# Stepwise substitutions in a minibinder against a Sterolibacterium polyketide cyclase

Target, Sterolibacterium polyketide cyclase (possibly a single domain): MEKSTAVAEVIVNLPRAEVWQRLRDLTVPHKYVPGLRDCRMATDQREGVGTSRRVYTTSGMEMDETVVEWNEGKGFVIKLHDGDKPPPPIFVAARFHYILEDAGEGRTLFRPTMTYTIKWGALGALLDKLLLNVIIRGNMKKVGLGLKQYYETGKPSNPAYKG

Starting binder: MKLLDFLGYDEKEAKEVLKQLLKEFAANNGRASPEAHATIDAAVDKMDPEELEYFYYLLINDLEVEED

A model of the two together, with the target as the first chain:
Amino acid sequence: MEKSTAVAEVIVNLPRAEVWQRLRDLTVPHKYVPGLRDCRMATDQREGVGTSRRVYTTSGMEMDETVVEWNEGKGFVIKLHDGDKPPPPIFVAARFHYILEDAGEGRTLFRPTMTYTIKWGALGALLDKLLLNVIIRGNMKKVGLGLKQYYETGKPSNPAYKG
Amino acid sequence: MKLLDFLGYDEKEAKEVLKQLLKEFAANNGRASPEAHATIDAAVDKMDPEELEYFYYLLINDLEVEED
Repeated sequence: MEKSTAVAEVIVNLPRAEVWQRLRDLTVPHKYVPGLRDCRMATDQREGVGTSRRVYTTSGMEMDETVVEWNEGKGFVIKLHDGDKPPPPIFVAARFHYILEDAGEGRTLFRPTMTYTIKWGALGALLDKLLLNVIIRGNMKKVGLGLKQYYETGKPSNPAYKG
Repeated sequence: MKLLDFLGYDEKEAKEVLKQLLKEFAANNGRASPEAHATIDAAVDKMDPEELEYFYYLLINDLEVEED
């Protein structure tokens, strides 16, 4: 189903356990993910598989994010969707993977990763191969840098964040 | 600012603007080619207004963070 992958990597100058303690708080992606203006939890559950949140973009879009994998200390995978429908507006399917690895010297390798399939069949796959994958990798890098900046400084790094 | 809000609700104009922006992005990233241009044109022509706005959002979000 998900045939495309876009990966970025950043080094966060904090131990993996410390990064994990901050990352497992699913309520605040808009502090560090550029382009998110708000996040509202959809479940009472705050961690683990089945936890769900609704995110709101600066462009006025909304979508659901539901945890489908929870790798304690190492990350999680969220499925993007709109209720029972695919994530609007260009995806047949999409997942965002938060992956943490030890990078030595008390540092963490953060690998924000999107796996996805674009609409429009073969035309969408070609657009992705030629161009869209580059755009999505850039967005993953911005998430990586946003998280790094926020966790290392304690200050929200997303310009859209208003408290 | 949304692309369609900026240009009004003229879908044809929004498509032409997005095609140009995507071609410029491709050129700036070493991805320009006749195949890429034709693919951009064909894909954008298939998009509805919501899809157009999302591609604009992805592109602008990427550029805005780099400028910080």

All structures and binding effects were computed, and none was measured.

## Step 1: A43F and L59I

Binder A43 in helix 3 touched target L123, and L59 in helix 4 touched target I135. The predicted effect of A43F with L59I was a large reduction in binding. No reliable complex emerged. The bulky ring or the changed branching may have disturbed the fit, but their effects could not be separated.

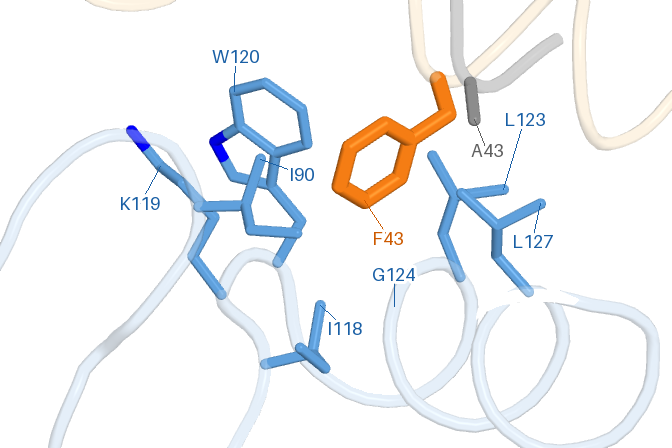
A43F near target W120, L123 and L127, with the old side chain gray, the new one orange and target residues blue. Only one of the repeated predictions is pictured each time, with dashes for its possible hydrogen bonds; the text goes by what most predictions agree on, which may be fewer bonds.

## Step 2: A26F and E51V

Binder A26 grazed target L131, while E51 lay against target P89, I90, K119 and W120 and formed a salt bridge with K119. Introducing A26F and E51V was predicted to lower binding sharply. The binder could not be placed with confidence. Crowding at 26, the lost charge at 51, or both could have been responsible.

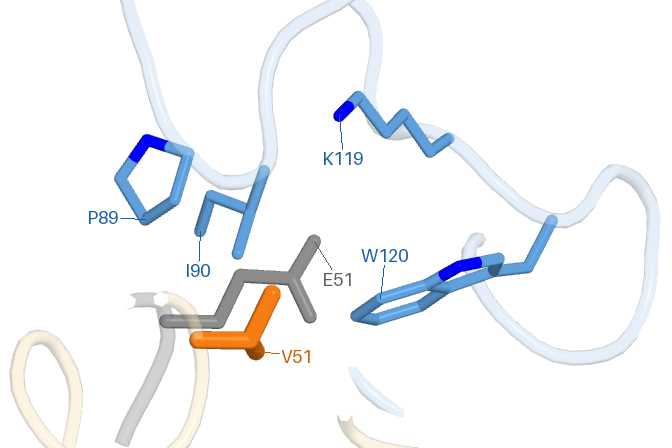
E51V with target P89, I90, K119 and W120.

## Step 3: L59A

L59A shortened the binder side chain resting on target I135. The computed call was much worse. A59 made no stable target contact, and binder Y57 lost its hydrogen bond to the target G35 backbone. Alanine was probably too short to cover I135.

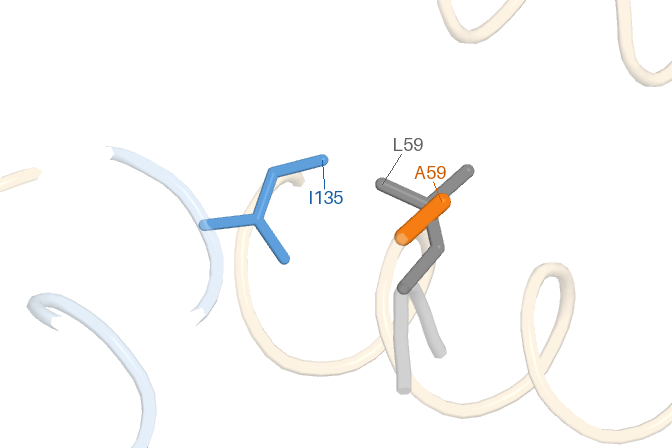
L59A beside target I135.

## Step 4: F25I and T39I

Binder F25 in helix 2 covered target L131, V134 and I135, and T39 in helix 3 met target L126, L127 and L130. Against the parent sequence, the predicted effect of F25I with T39I was weaker binding. I39 kept the same partners, but I25 only brushed I135. Losing the broad aromatic face was a plausible cause, although neither substitution was tested alone.

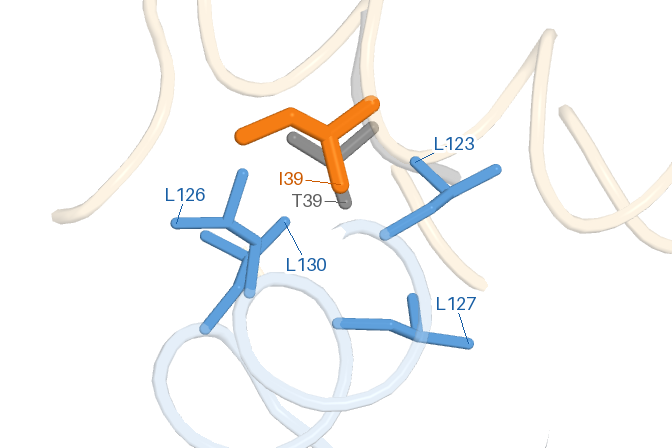
T39I among target L123, L126, L127 and L130.

## Step 5: A43V

A43V enlarged a binder residue that touched only target L123. Introducing it was predicted to raise binding. V43 reached target W120 and L127 as well as L123, and binder K46 gained contact with W120. The added methyl groups likely filled a small hydrophobic gap. A43V was carried forward in the new parent sequence.

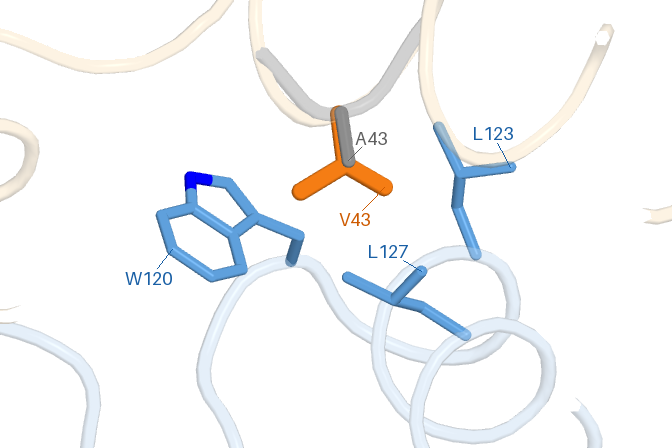
A43V with target W120, L123 and L127.

## Step 6: L58A and N61M

In helix 4, binder L58 and N61 made backbone hydrogen bonds to target N139 and K142, respectively. For L58A with N61M, the computed call was much worse. Neither new residue held a target contact, and binder F55 lost target L127. Because both substitutions preserved the backbone groups, the lost bonds suggested that the helix had shifted.

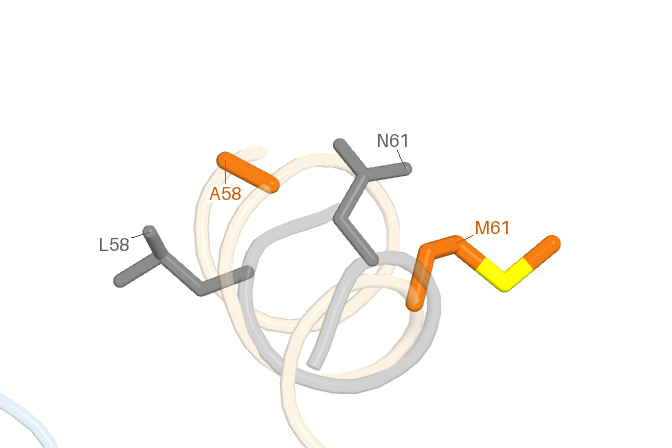
L58A and N61M, with the old binder overlaid on the new pose and no target residue near enough to draw.

## Step 7: E53M

Binder E53 made only glancing contact with target S59. The predicted effect of E53M was a reduction in binding. M53 found no lasting partner on the target, but so small a contact change did not explain the result.

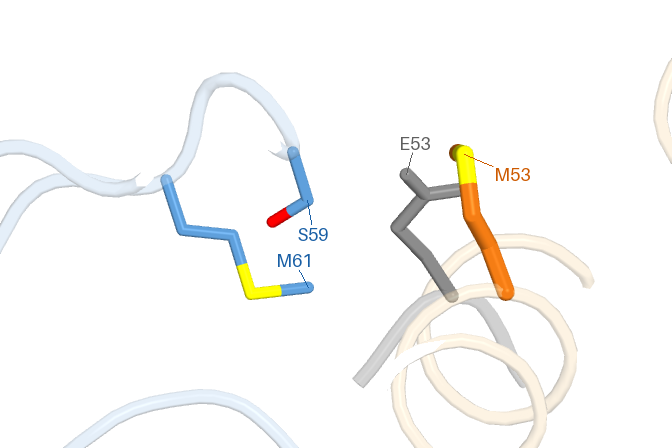
E53M near target S59 and M61.

## Step 8: A26I

In the parent sequence, binder A26 rested against target L131. Introducing A26I was expected to weaken binding. I26 still met L131, but binder E35 lost target L130 and binder D62 lost target G138, while binder A36 gained L130. The extra bulk may have nudged the helices out of position.

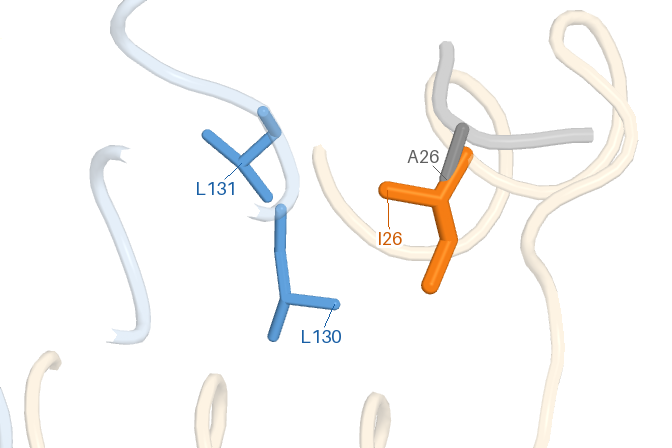
A26I beside target L130 and L131.

## Step 9: E51R

E51R reversed the charge of the binder residue that paired with target K119 and touched target P89, I90 and W120. The computed call was much worse. No dependable binding pose was found. Replacing the salt bridge with repulsion from K119 was the likely cause, and E51V in step 2 had also removed this acid.

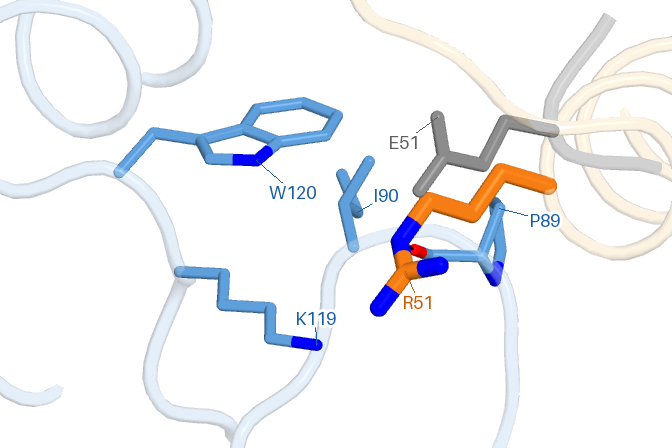
E51R with target P89, I90, K119 and W120.

## Step 10: L22M and F55R

Binder L22 contacted target L131, and F55 sat against target I90, L127 and L132. The predicted effect of L22M with F55R was a steep drop in binding. The complex could not be modelled confidently. A charge placed among hydrophobic residues seemed the likelier problem, but a contribution from L22M could not be excluded.

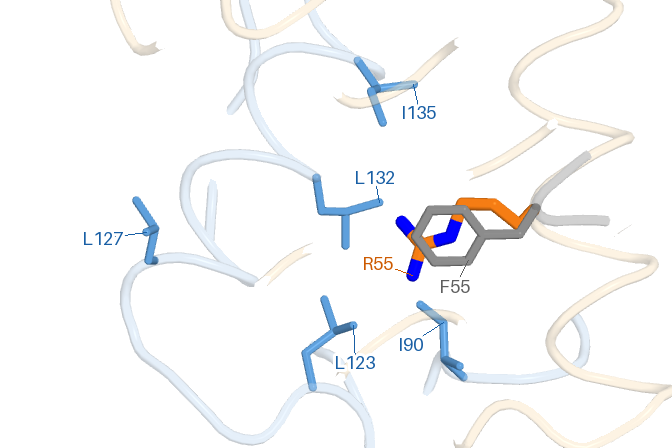
F55R among target I90, L123, L127, L132 and I135.

## Step 11: Y57W

Binder Y57 touched target G35, T57 and M61 and hydrogen-bonded to the G35 backbone. Introducing Y57W was predicted to leave binding about intact. W57 gave up that bond and M61, but touched target S59 and hydrogen-bonded to target T58. The gains apparently offset the losses, and the parent sequence kept tyrosine.

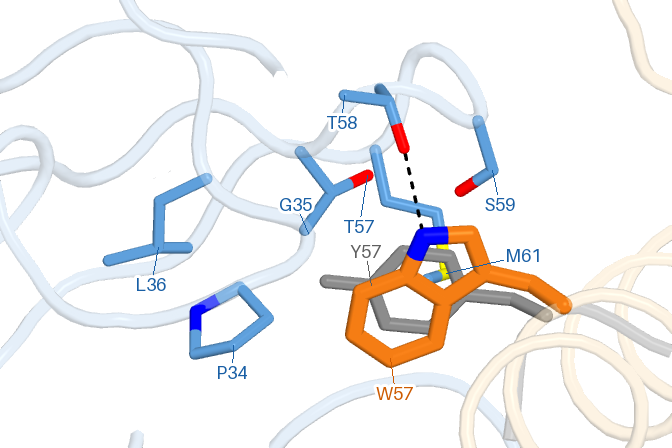
Y57W near target G35, T57, T58, S59 and M61.

## Step 12: A42L

A42L lengthened a helix 3 residue of the binder that touched target L123. The computed call was no real difference. L42 still met only L123, so the added bulk seemed to find no further surface to bury. Alanine was retained.

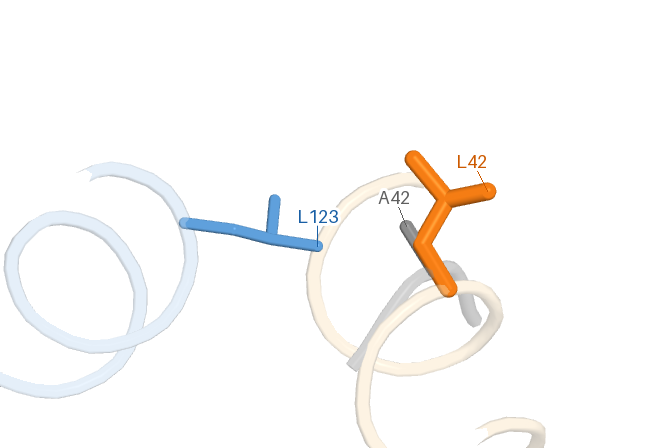
A42L beside target L123.

## Step 13: E50F

Binder E50, early in helix 4, lay against target P89. The predicted effect of E50F was a large reduction in binding. F50 scarcely reached P89, and binder D62 lost target G138. The ring may have suited this site poorly, though the contacts did not account for the size of the drop.

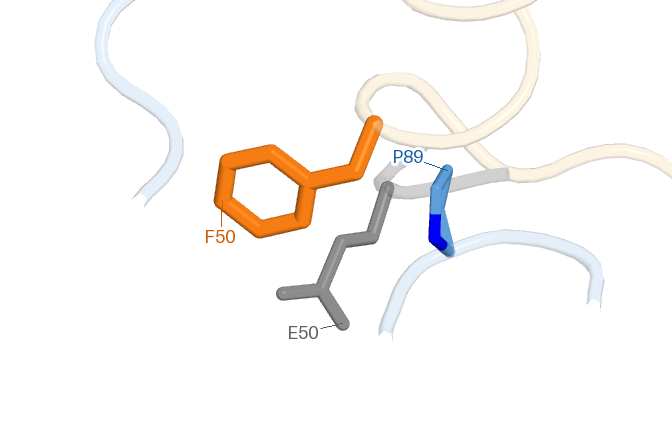
E50F beside target P89.

## Step 14: D62V

Binder D62 touched target G138, hydrogen-bonded to the target N139 backbone, and held target K142 through a salt bridge and a backbone hydrogen bond. Introducing D62V was predicted to strengthen binding. V62 lost those polar links but nestled against target I135, G138 and N139, and binder R31 gained target L131. Nonpolar burial was probably worth more than a salt bridge competing with water. D62V joined A43V in the parent sequence.

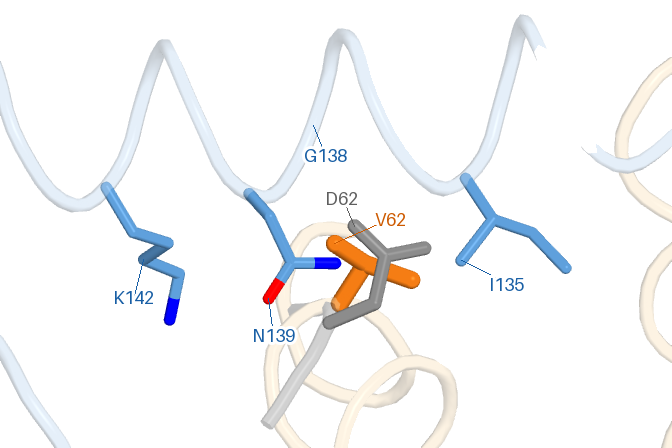
D62V with target I135, G138, N139 and K142.

## Step 15: E50N

Binder E50 now touched target M61 as well as P89. For E50N, the computed call was essentially no difference. N50 only skimmed P89, which suggested that neither the charge nor close packing was essential here. Together with step 13, this pointed to a preference for polar residues. The parent sequence kept E50.

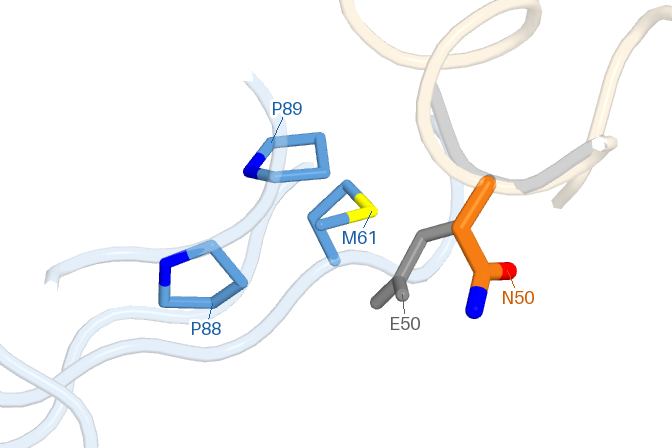
E50N near target M61, P88 and P89.

## Step 16: E53I and D68N

Binder E53 rested on target S59, while the C-terminal D68 had no consistent target contact. The predicted effect of E53I with D68N was improved binding. I53 only grazed S59 and N68 stayed unengaged. Binder Y57 regained its hydrogen bond to the target G35 backbone, and binder E50 lost target P89. Any benefit may have been indirect, and neither substitution could be credited alone, especially as E53M had also removed the charge at 53. Both were carried forward.

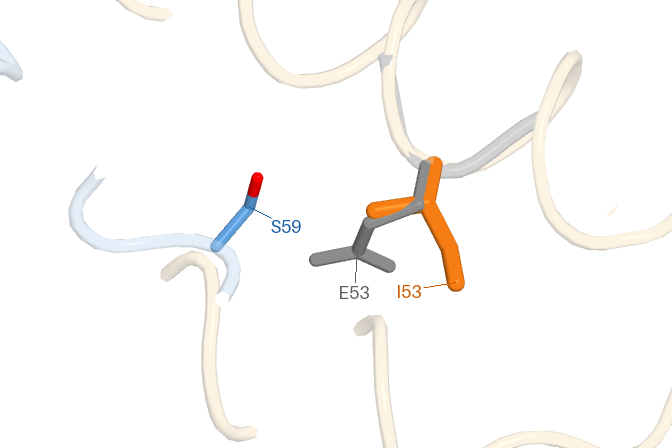
E53I beside target S59.

## Step 17: E51D

E51D shortened the binder acid that paired with target K119 and touched target P89, I90 and W120. Introducing it was expected to leave binding largely unchanged. D51 lost P89 but kept the salt bridge and added a hydrogen bond to the I90 backbone. Charge therefore seemed to matter more than length. The parent sequence kept E51.

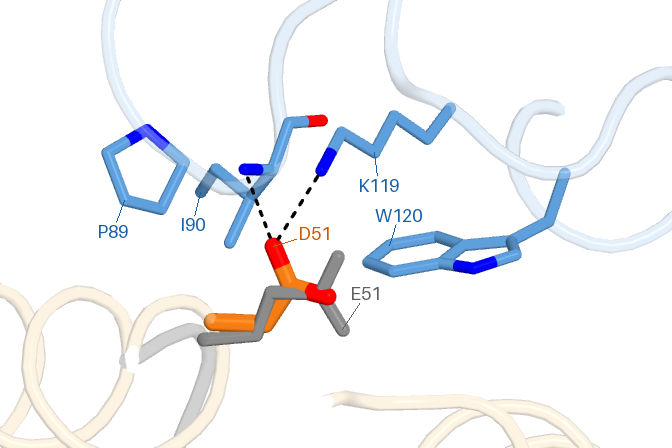
E51D with target P89, I90, K119 and W120.

## Final design

The best design carried A43V, E53I, D62V and D68N. It was predicted to bind far better than the starting binder, with a confidently modelled interface.

Final sequence: MKLLDFLGYDEKEAKEVLKQLLKEFAANNGRASPEAHATIDAVVDKMDPEELIYFYYLLINVLEVEEN

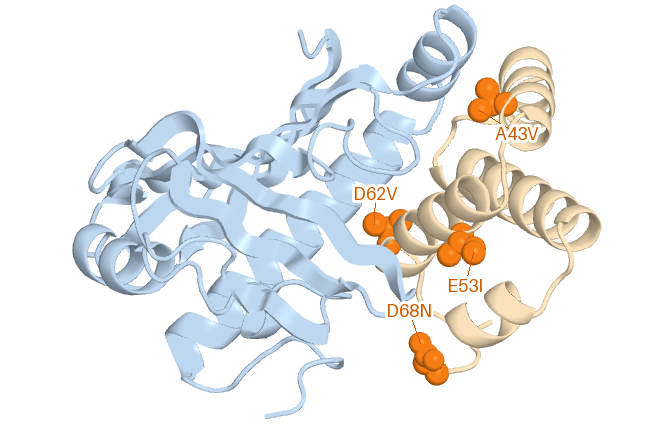
The final complex, with the target pale blue, the binder pale orange and the side chains changed from the start as orange spheres.

## What the target wants from a binder

The predictions favored close-fitting nonpolar cover over the target's hydrophobic stretch from W120 to I135. Binder V43 suited the site at target W120, L123 and L127, while binder L59 and V62 covered target I135. Binder F25 and F55 supplied broad aromatic faces, though both were only substituted in pairs.

At the neighboring target loops, the models favored an acid at binder position 51, either glutamate or aspartate, opposite target K119. Binder Y54 covered target P89, I90 and F91 but was never varied. Position 57 accepted tyrosine or tryptophan, aromatics able to donate a hydrogen bond, and position 50 accepted glutamate or asparagine.

The predictions argued against a positive charge at binder position 51, alanine at 59, added bulk at 26, phenylalanine at 50 and methionine at 53. Paired substitutions also cast doubt on a large ring at 43, a charge at 55 and replacing L58 and N61 together. Extra hydrophobicity appeared most useful where it reached new target surface, as at 43 and 62, and brought no predicted gain at 42.